# Designing a minibinder against anti-sigma F factor

A phenylalanine projects from a helix of anti-sigma F factor from Bacillota, at a site that also includes a long loop and several acidic residues. This protein is the target for an 86-residue minibinder. All structures and binding effects here are computed rather than measured, and they may be mistaken.

Target: MKSNQISLTFSSIAENVGIARLLIASVGGQLDLSLNDIEELKVAVSEAVSNAIIHGYQNVPNNIVYLDLDISTDGILTIVVKDEGCGISNVEQAMQPAYSTDPERMGLGFVFMQSFMDELQVESELEVGTTVTMKKHFKQIPISSH

Starting binder: SEERRRELEERRRELEEKKRKLYDGVRRHFPNVRLERDGDYLVLRADEKLPGQSDAEFARQNRELERANPYLIMLEEALAAVEAEL

Folding the sequences together gives this model.
């Protein structure tokens, strides 16, 4: 599989979730991934970017979301979404099951990412921001028999 | 055709595992959630609040389930397509 790397930044507005989805769909098409695989990647990137906008930046639109895609020769797609927003005080707790007594617990976004991606890592610091790293392992794309 | 059948069986196992991961993750987050039949699909529902859960928290949980259910249905449709080909 040919390696590739794409870096994109965009404003923290809801419309740009669609840009991130379009990018991942284009990359998935170039890798000849199935429609189901592409939909799973779109779900994961949508949730990560939405978390950056809604949680990280509190829907304030004058901030920057960073999106990096890396495709290794081994067939590993790495998606990194970074914000410089408010951060998460306890990442391990934020990724664990929510209990009814904690209204500050986040929604199901990390569950969706974990369900559709092979690896999920979240690094965060209050007042600094959050970096979400997701990986999906694909078999190498078949080489033409010509 | 035996190779194709093996591919479909592996794909079925992968999709079933994704469904299990989604369901288990949702239940770890919201222990009062169960799968309930809604027509041809099983969907995530919570019929009762958790002990100590406010009405506002329960409404928020239900909005999260509404976000989750399209993803579960997507997996069920993919499974149905694989099973139809088997």
């Amino acid at each position: 599989m040919k390696s590739n790397q794409i870096s994109l930044t965009f404003s923290s507005i809801a419309e740009n979730v669609g840009i991130a989805r379009l990018l991942i769909a284009s990359v998935g098409g170039q890798l000849d991934l199935s429609l189901n695989d592409i939909e799973e990647l779109k779900v994961a990137v949508s949730e990560a970017v939405s978390n950056a906008i809604i949680h990280g930046y509190q829907n304030v639109p004058n901030n920057i979301v960073y999106l990096d895609l890396d495709i290794s020769t081994d067939g590993i797609l790495t998606i990194v979404v970074k914000d410089e927003g408010c951060g998460i005080s306890n990442v391990e707790q934020a990724m664990q099951p929510a209990y009814s007594t904690d209204p500050e617990r986040m929604g199901l976004g990390f569950v969706f990412m974990q369900s559709f991606m092979d690896e999920l890592q979240v690094e965060s610091e209050l007042e600094v921001g959050t970096t979400v790293t997701m990986k999906k392992h694909f078999k190498q794309i078949p080489i033409s028999s010509h | 055709s035996e190779e194709r059948r093996r591919e479909l069986e592996e794909r079925r196992r992968e999709l079933e595992e994704k469904k299990r991961k989604l369901y288990d993750g949702v239940r770890r987050h919201f222990p009062n959630v169960r799968l309930e039949r809604d027509g041809d699909y099983l969907v995530l529902r919570a019929d009762e609040k958790l002990p100590g859960q406010s009405d506002a928290e329960f409404a928020r949980q239900n909005r999260e389930l509404e976000r989750a259910n399209p993803y579960l249905i997507m997996l069920e449709e993919a499974l149905a397509a694989v099973e139809a080909e088997l």

That phenylalanine is the target's Phe112, met by binder residues Leu22, Ala68 and Tyr71. Each mutant is made from the incumbent, the best design so far, and compared with it. Mutations are always in the binder.

## 1. Ala56Glu

Would dropping Ala56Glu from the panel mean missing a better binder?

Prediction: No, it binds about the same and is set aside. Neither side chain at this helix 2 position keeps contact with the target. A new salt bridge from binder Arg11 to target Asp37 brings no evident gain.

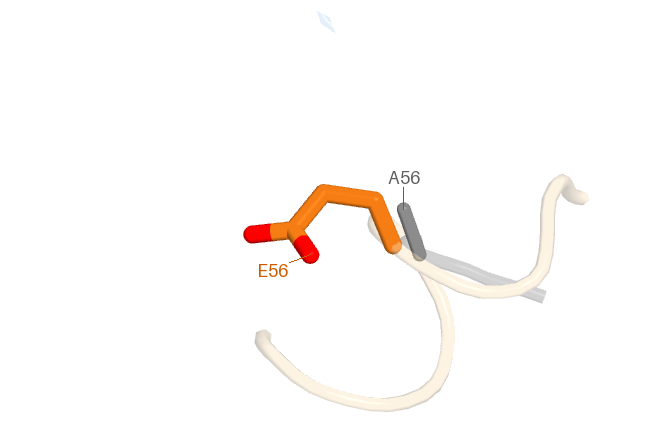
Ala56Glu, with the old side chain gray and the new one orange; target residues, blue in these close-ups, are too distant to appear. These views use one predicted model apiece and draw its polar contacts as dashes; only those that persist from model to model count as bonds in the text.

## 2. Pro31Lys

Plainly put, does Pro31Lys help or harm binding?

Prediction: It harms. Neither residue at this loop position touches the target steadily, but binder Val26 loses target Leu108. An indirect effect is possible, though the contacts leave the cause open.

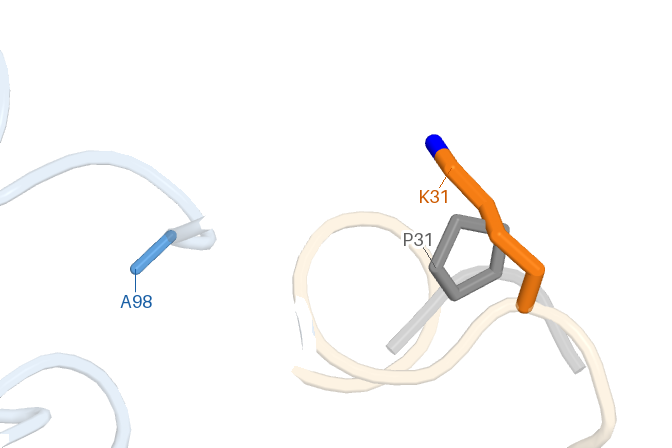
Pro31Lys near target Ala98.

## 3. Arg67Lys

True or false: with Arg67Lys, the binder falls behind the incumbent.

Prediction: True, it binds less well. Lysine keeps this helix 2 position's salt bridge to target Glu47 and adds contact with Phe112, but binder Tyr71 loses its hydrogen bond to Glu47. Arginine's longer reach and broad charged tip may organize this cluster better.

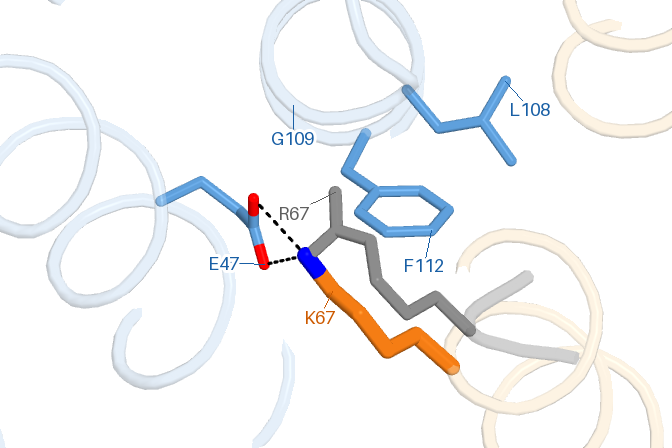
Arg67Lys with target Glu47 and Phe112.

## 4. Gly25Trp

Would you say Gly25Trp binds more tightly or more loosely than the incumbent?

Prediction: Far more loosely. Gly25, in helix 1, only grazes target Val111, and the mutant cannot be placed reliably on the target. The bulky indole probably has no room.

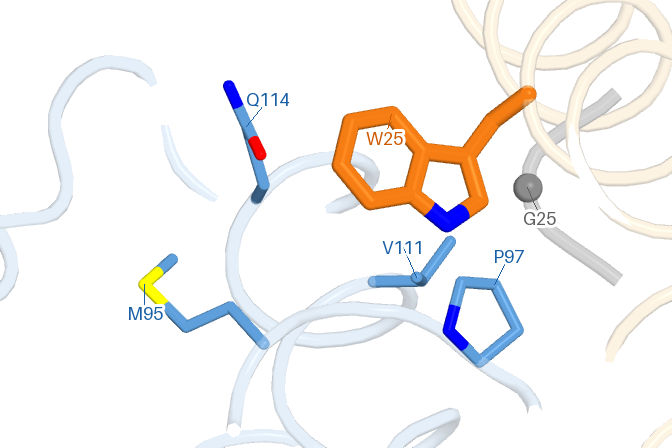
Gly25Trp with target Pro97, Val111 and Gln114.

## 5. Arg60Phe

If Arg60Phe leaves the panel, is a better binder lost?

Prediction: Yes, it binds better and becomes the incumbent. In helix 2, arginine's hydrogen bonds to the backbone of target Pro103 and Arg105 give way to a ring resting against Gly107. Glycine leaves its backbone exposed, which may suit a flat, nonpolar partner. Binder Pro31 and Leu50 also gain target Tyr99, while His29 replaces Arg28 against target Pro97.

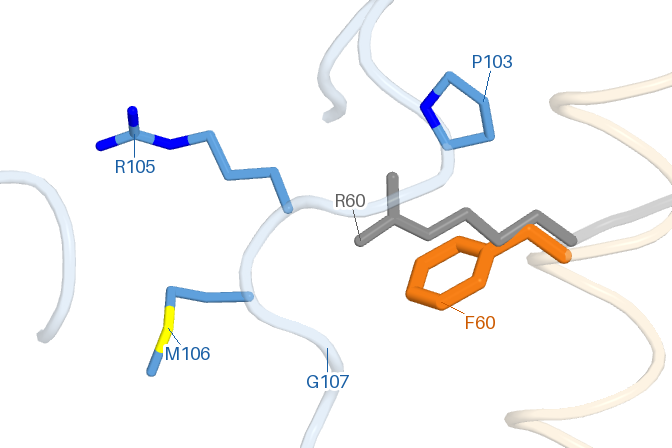
Arg60Phe with target Pro103, Arg105 and Gly107.

## 6. Phe60Gln

Is Phe60Gln a help or a harm to binding?

Prediction: A harm, so phenylalanine stays. Glutamine gives up target Gly107 and only brushes Pro103, and binder Pro31 loses target Tyr99. A flexible, polar side chain seems a poor substitute for the ring.

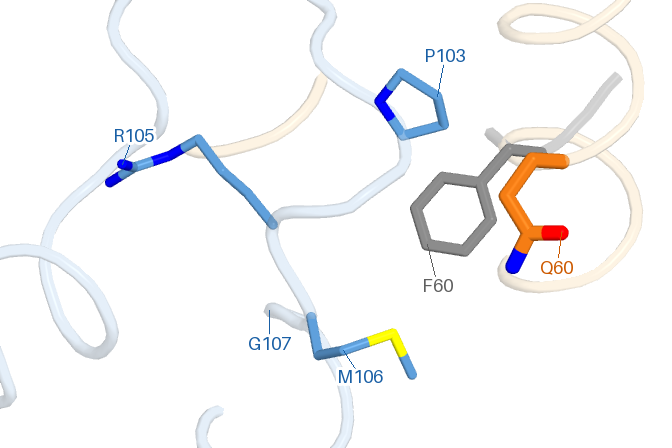
Phe60Gln with target Pro103 and Gly107.

## 7. Pro31Met

True or false: Pro31Met weakens the incumbent's binding.

Prediction: False; it binds about as well and is not adopted. Methionine preserves the contact with target Tyr99 that proline now makes. Proline is therefore not essential here, although lysine's setback came in a different background.

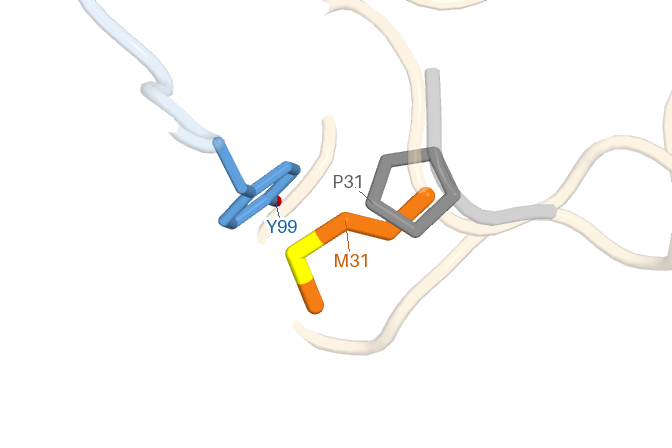
Pro31Met against target Tyr99.

## 8. Gly25Gln

Does Gly25Gln hold the target more tightly or more loosely?

Prediction: Much more loosely. Glutamine makes fuller contact with target Val111, but binder Lys21 loses its contact with target Ser115, and Leu22 its backbone hydrogen bond to that serine. The added side chain may prop the helices apart.

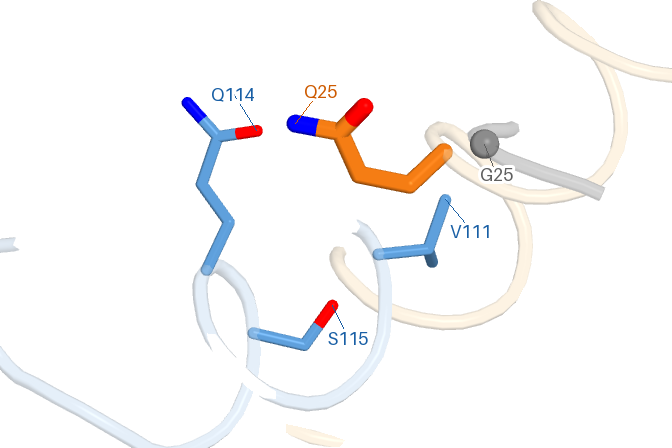
Gly25Gln with target Val111, Gln114 and Ser115.

## 9. Arg67Ser

Would discarding Arg67Ser mean overlooking a better binder?

Prediction: No, binding declines sharply. Arginine now both pairs with target Glu47 and lies against Phe112. Serine loses the salt bridge and scarcely reaches the ring. Together with lysine's milder loss, this suggests that both charge and shape matter.

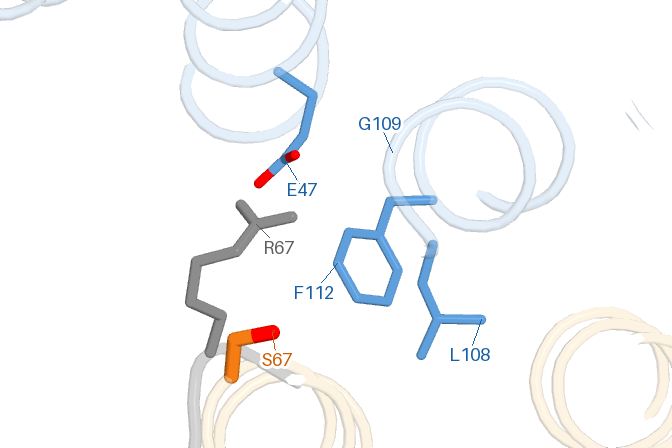
Arg67Ser with target Glu47 and Phe112.

## 10. Pro51Trp

In plain terms, does Pro51Trp help binding or hurt it?

Prediction: Neither, really, and proline stays. This loop position has no lasting target contact with either residue. Binder Arg11 gains a salt bridge to target Glu40 while Phe60 loses target Gly107, with no clear net effect.

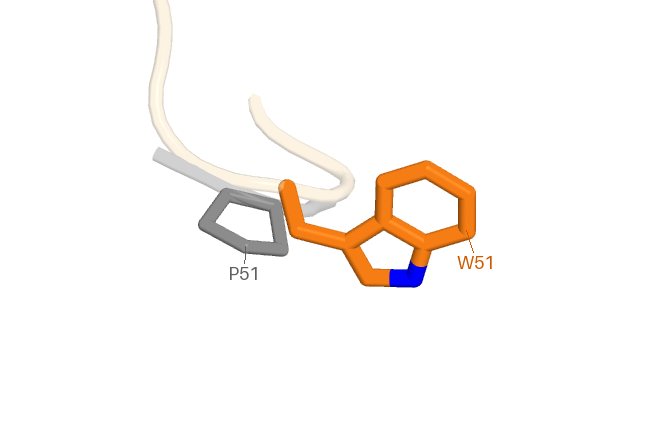
Pro51Trp, with no target residue close enough to draw.

## 11. Ala56Val

True or false: Ala56Val binds less well than the incumbent.

Prediction: False; it binds about equally and is left behind. Valine, like alanine and glutamate, makes no steady target contact here, which probably explains the tolerance.

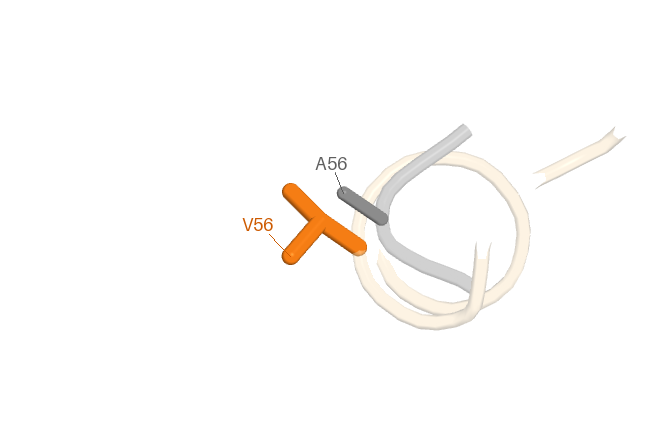
Ala56Val, with no target residue near enough to show.

## 12. Phe60Tyr

Could you tell me whether Phe60Tyr tightens or loosens binding?

Prediction: It loosens it. Tyrosine meets target Ser100 and Thr101 instead of Gly107. The added hydroxyl may push the ring into a less favorable position, so being aromatic is apparently not enough.

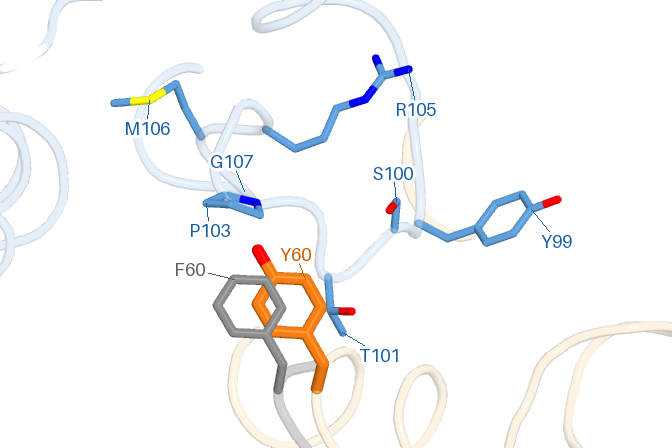
Phe60Tyr with target Ser100, Thr101 and Gly107.

## 13. His29Asn

Would leaving out His29Asn cost us a better binder?

Prediction: No, it binds much the same, and histidine stays. In helix 1, histidine touches target Pro97, Gly107 and Leu108 and hydrogen bonds to the backbone of Gly107. Asparagine keeps only Leu108, so the other contacts seem to add little.

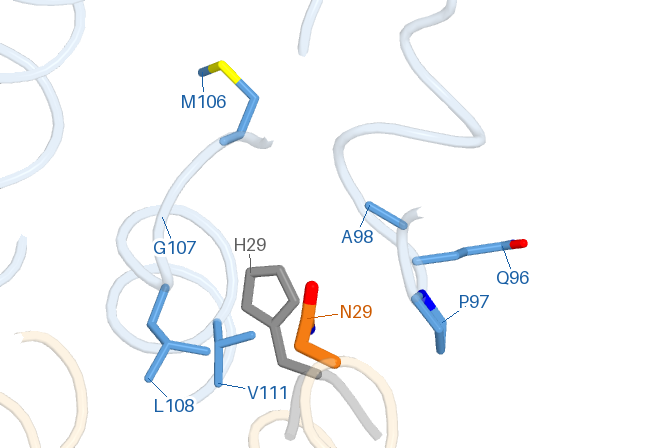
His29Asn with target Pro97, Gly107 and Leu108.

## 14. Tyr71Lys

Does Tyr71Lys help or harm binding?

Prediction: It helps, and this mutant becomes the incumbent. Lysine keeps this helix 2 position's contacts with target Val43, Phe112 and Phe116, while the hydrogen bond to Glu47 becomes a salt bridge. Its hydrocarbon stem probably covers the nonpolar patch as its charged tip complements the acid.

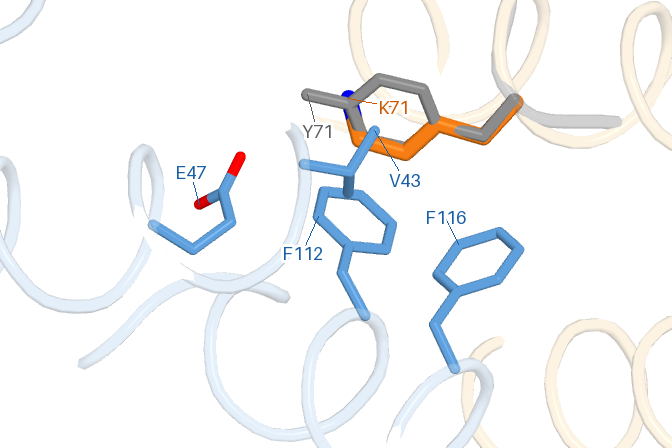
Tyr71Lys with target Val43, Glu47, Phe112 and Phe116.

## 15. His29Ala

True or false: with His29Ala, the binder no longer matches the incumbent.

Prediction: False; it binds about as well, though it is not carried forward. Alanine retains target Pro97 but loses Gly107, Leu108 and histidine's backbone hydrogen bond, which in this design goes to Met106. Again, histidine looks dispensable.

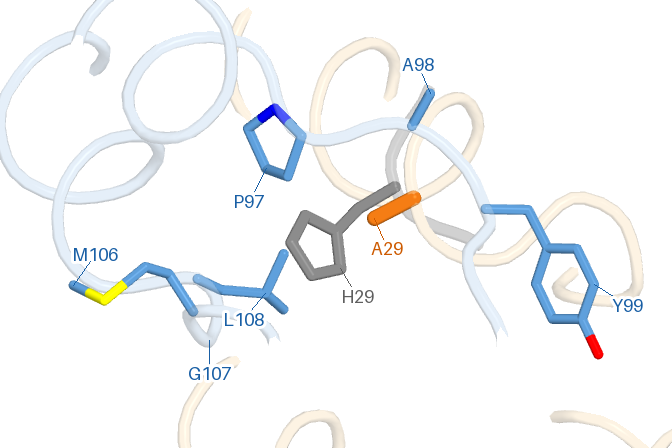
His29Ala with target Pro97, Met106, Gly107 and Leu108.

## 16. Lys71Pro

Is binding tighter or looser with Lys71Pro?

Prediction: Far looser, unfortunately. Proline keeps target Phe116 but loses Val43, Phe112 and the Glu47 salt bridge. Lacking a backbone amide hydrogen, it may also distort helix 2. A new salt bridge from binder Lys18 to target Asp37 does not compensate.

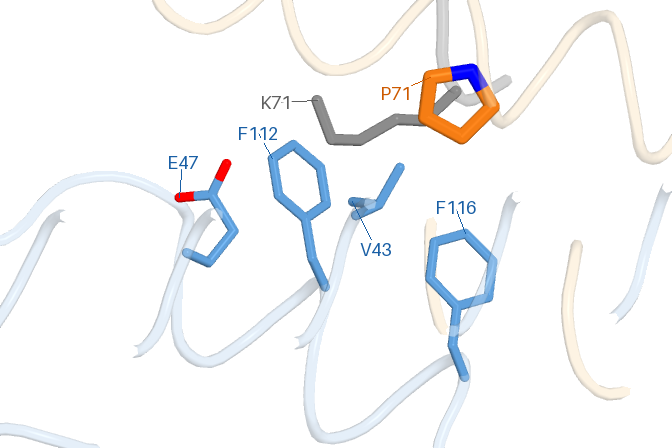
Lys71Pro with target Val43, Glu47, Phe112 and Phe116.

## 17. Ala68Glu

Might striking Ala68Glu from the panel throw away a better binder?

Prediction: No, binding falls steeply. Alanine in helix 2 sits against target Phe112, whereas the mutant yields no trustworthy bound arrangement. Glutamate likely crowds the ring and brings negative charge near target Glu47.

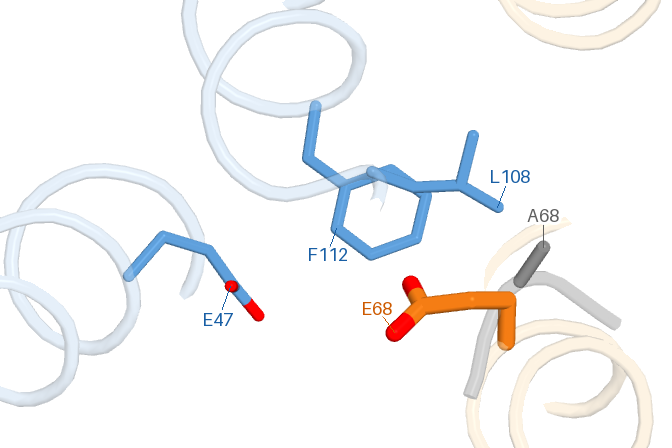
Ala68Glu laid onto the earlier design's pose, with target Glu47, Leu108 and Phe112.

## 18. Gly25Leu

Simply put, does Gly25Leu aid or impair binding?

Prediction: It impairs it severely. Leucine reaches target Val111 and Gln114, and nearby contacts rearrange. Binder Leu22 loses its backbone hydrogen bond to target Ser115, and His29 and Leu50 lose target Pro97 and Tyr99, respectively. With aromatic, polar and aliphatic replacements all faring badly, size is the likely problem.

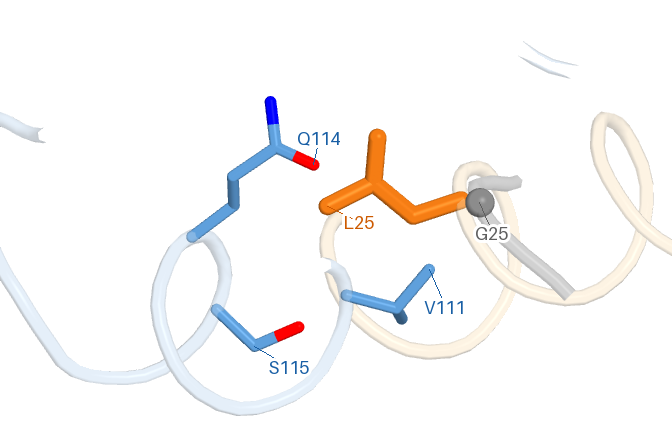
Gly25Leu with target Val111, Gln114 and Ser115.

## 19. Glu64Arg

True or false: Glu64Arg binds less well than the incumbent.

Prediction: True, and by a wide margin. Glutamate in helix 2 lies against target Gly107 and Leu108 and hydrogen bonds to the backbone of Leu108. With arginine, the model finds no dependable complex. The longer, positive side chain probably cannot replace a carboxylate accepting a bond from a backbone amide.

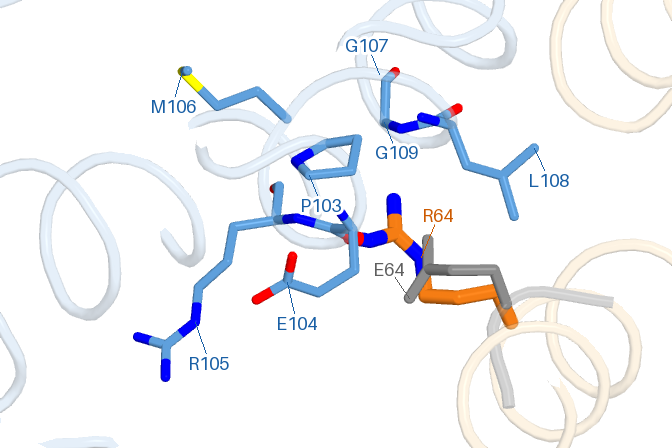
Glu64Arg with target Gly107, Leu108 and Gly109.

## What this target wants

The best design is Arg60Phe+Tyr71Lys, predicted to bind far better than the start, with a confidently modelled interface.

Final binder: SEERRRELEERRRELEEKKRKLYDGVRRHFPNVRLERDGDYLVLRADEKLPGQSDAEFAFQNRELERANPKLIMLEEALAAVEAEL

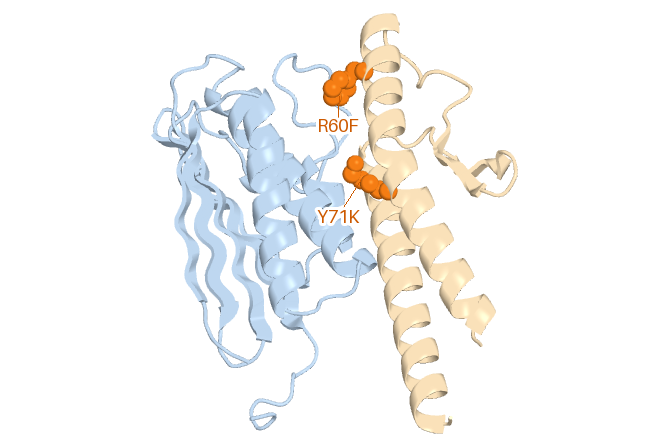
The final complex, with the target pale blue, the binder pale orange and the Arg60Phe+Tyr71Lys side chains as orange spheres.

The predictions favor long, positive side chains beside target Glu47 and Phe112, namely binder Arg67 and Lys71. Along the target's loop they favor binder Phe60 near Gly107, and Glu64 bonding to the backbone of Leu108. Close approaches appear to need small residues, with binder Gly25 facing target Val111 and Ala68 facing Phe112.

Binder Leu22, Val26, Phe30, Met74 and Leu75 add nonpolar contacts around target Leu108, Phe112 and Phe116, though none is tested by mutation. Binder positions 29, 51 and 56 tolerate the replacements tried, without gain.

The predictions argue against bulk at binder position 25, lysine at 31, polar replacements for Phe60, charge reversal at 64, shortening Arg67, glutamate at 68 and proline at 71.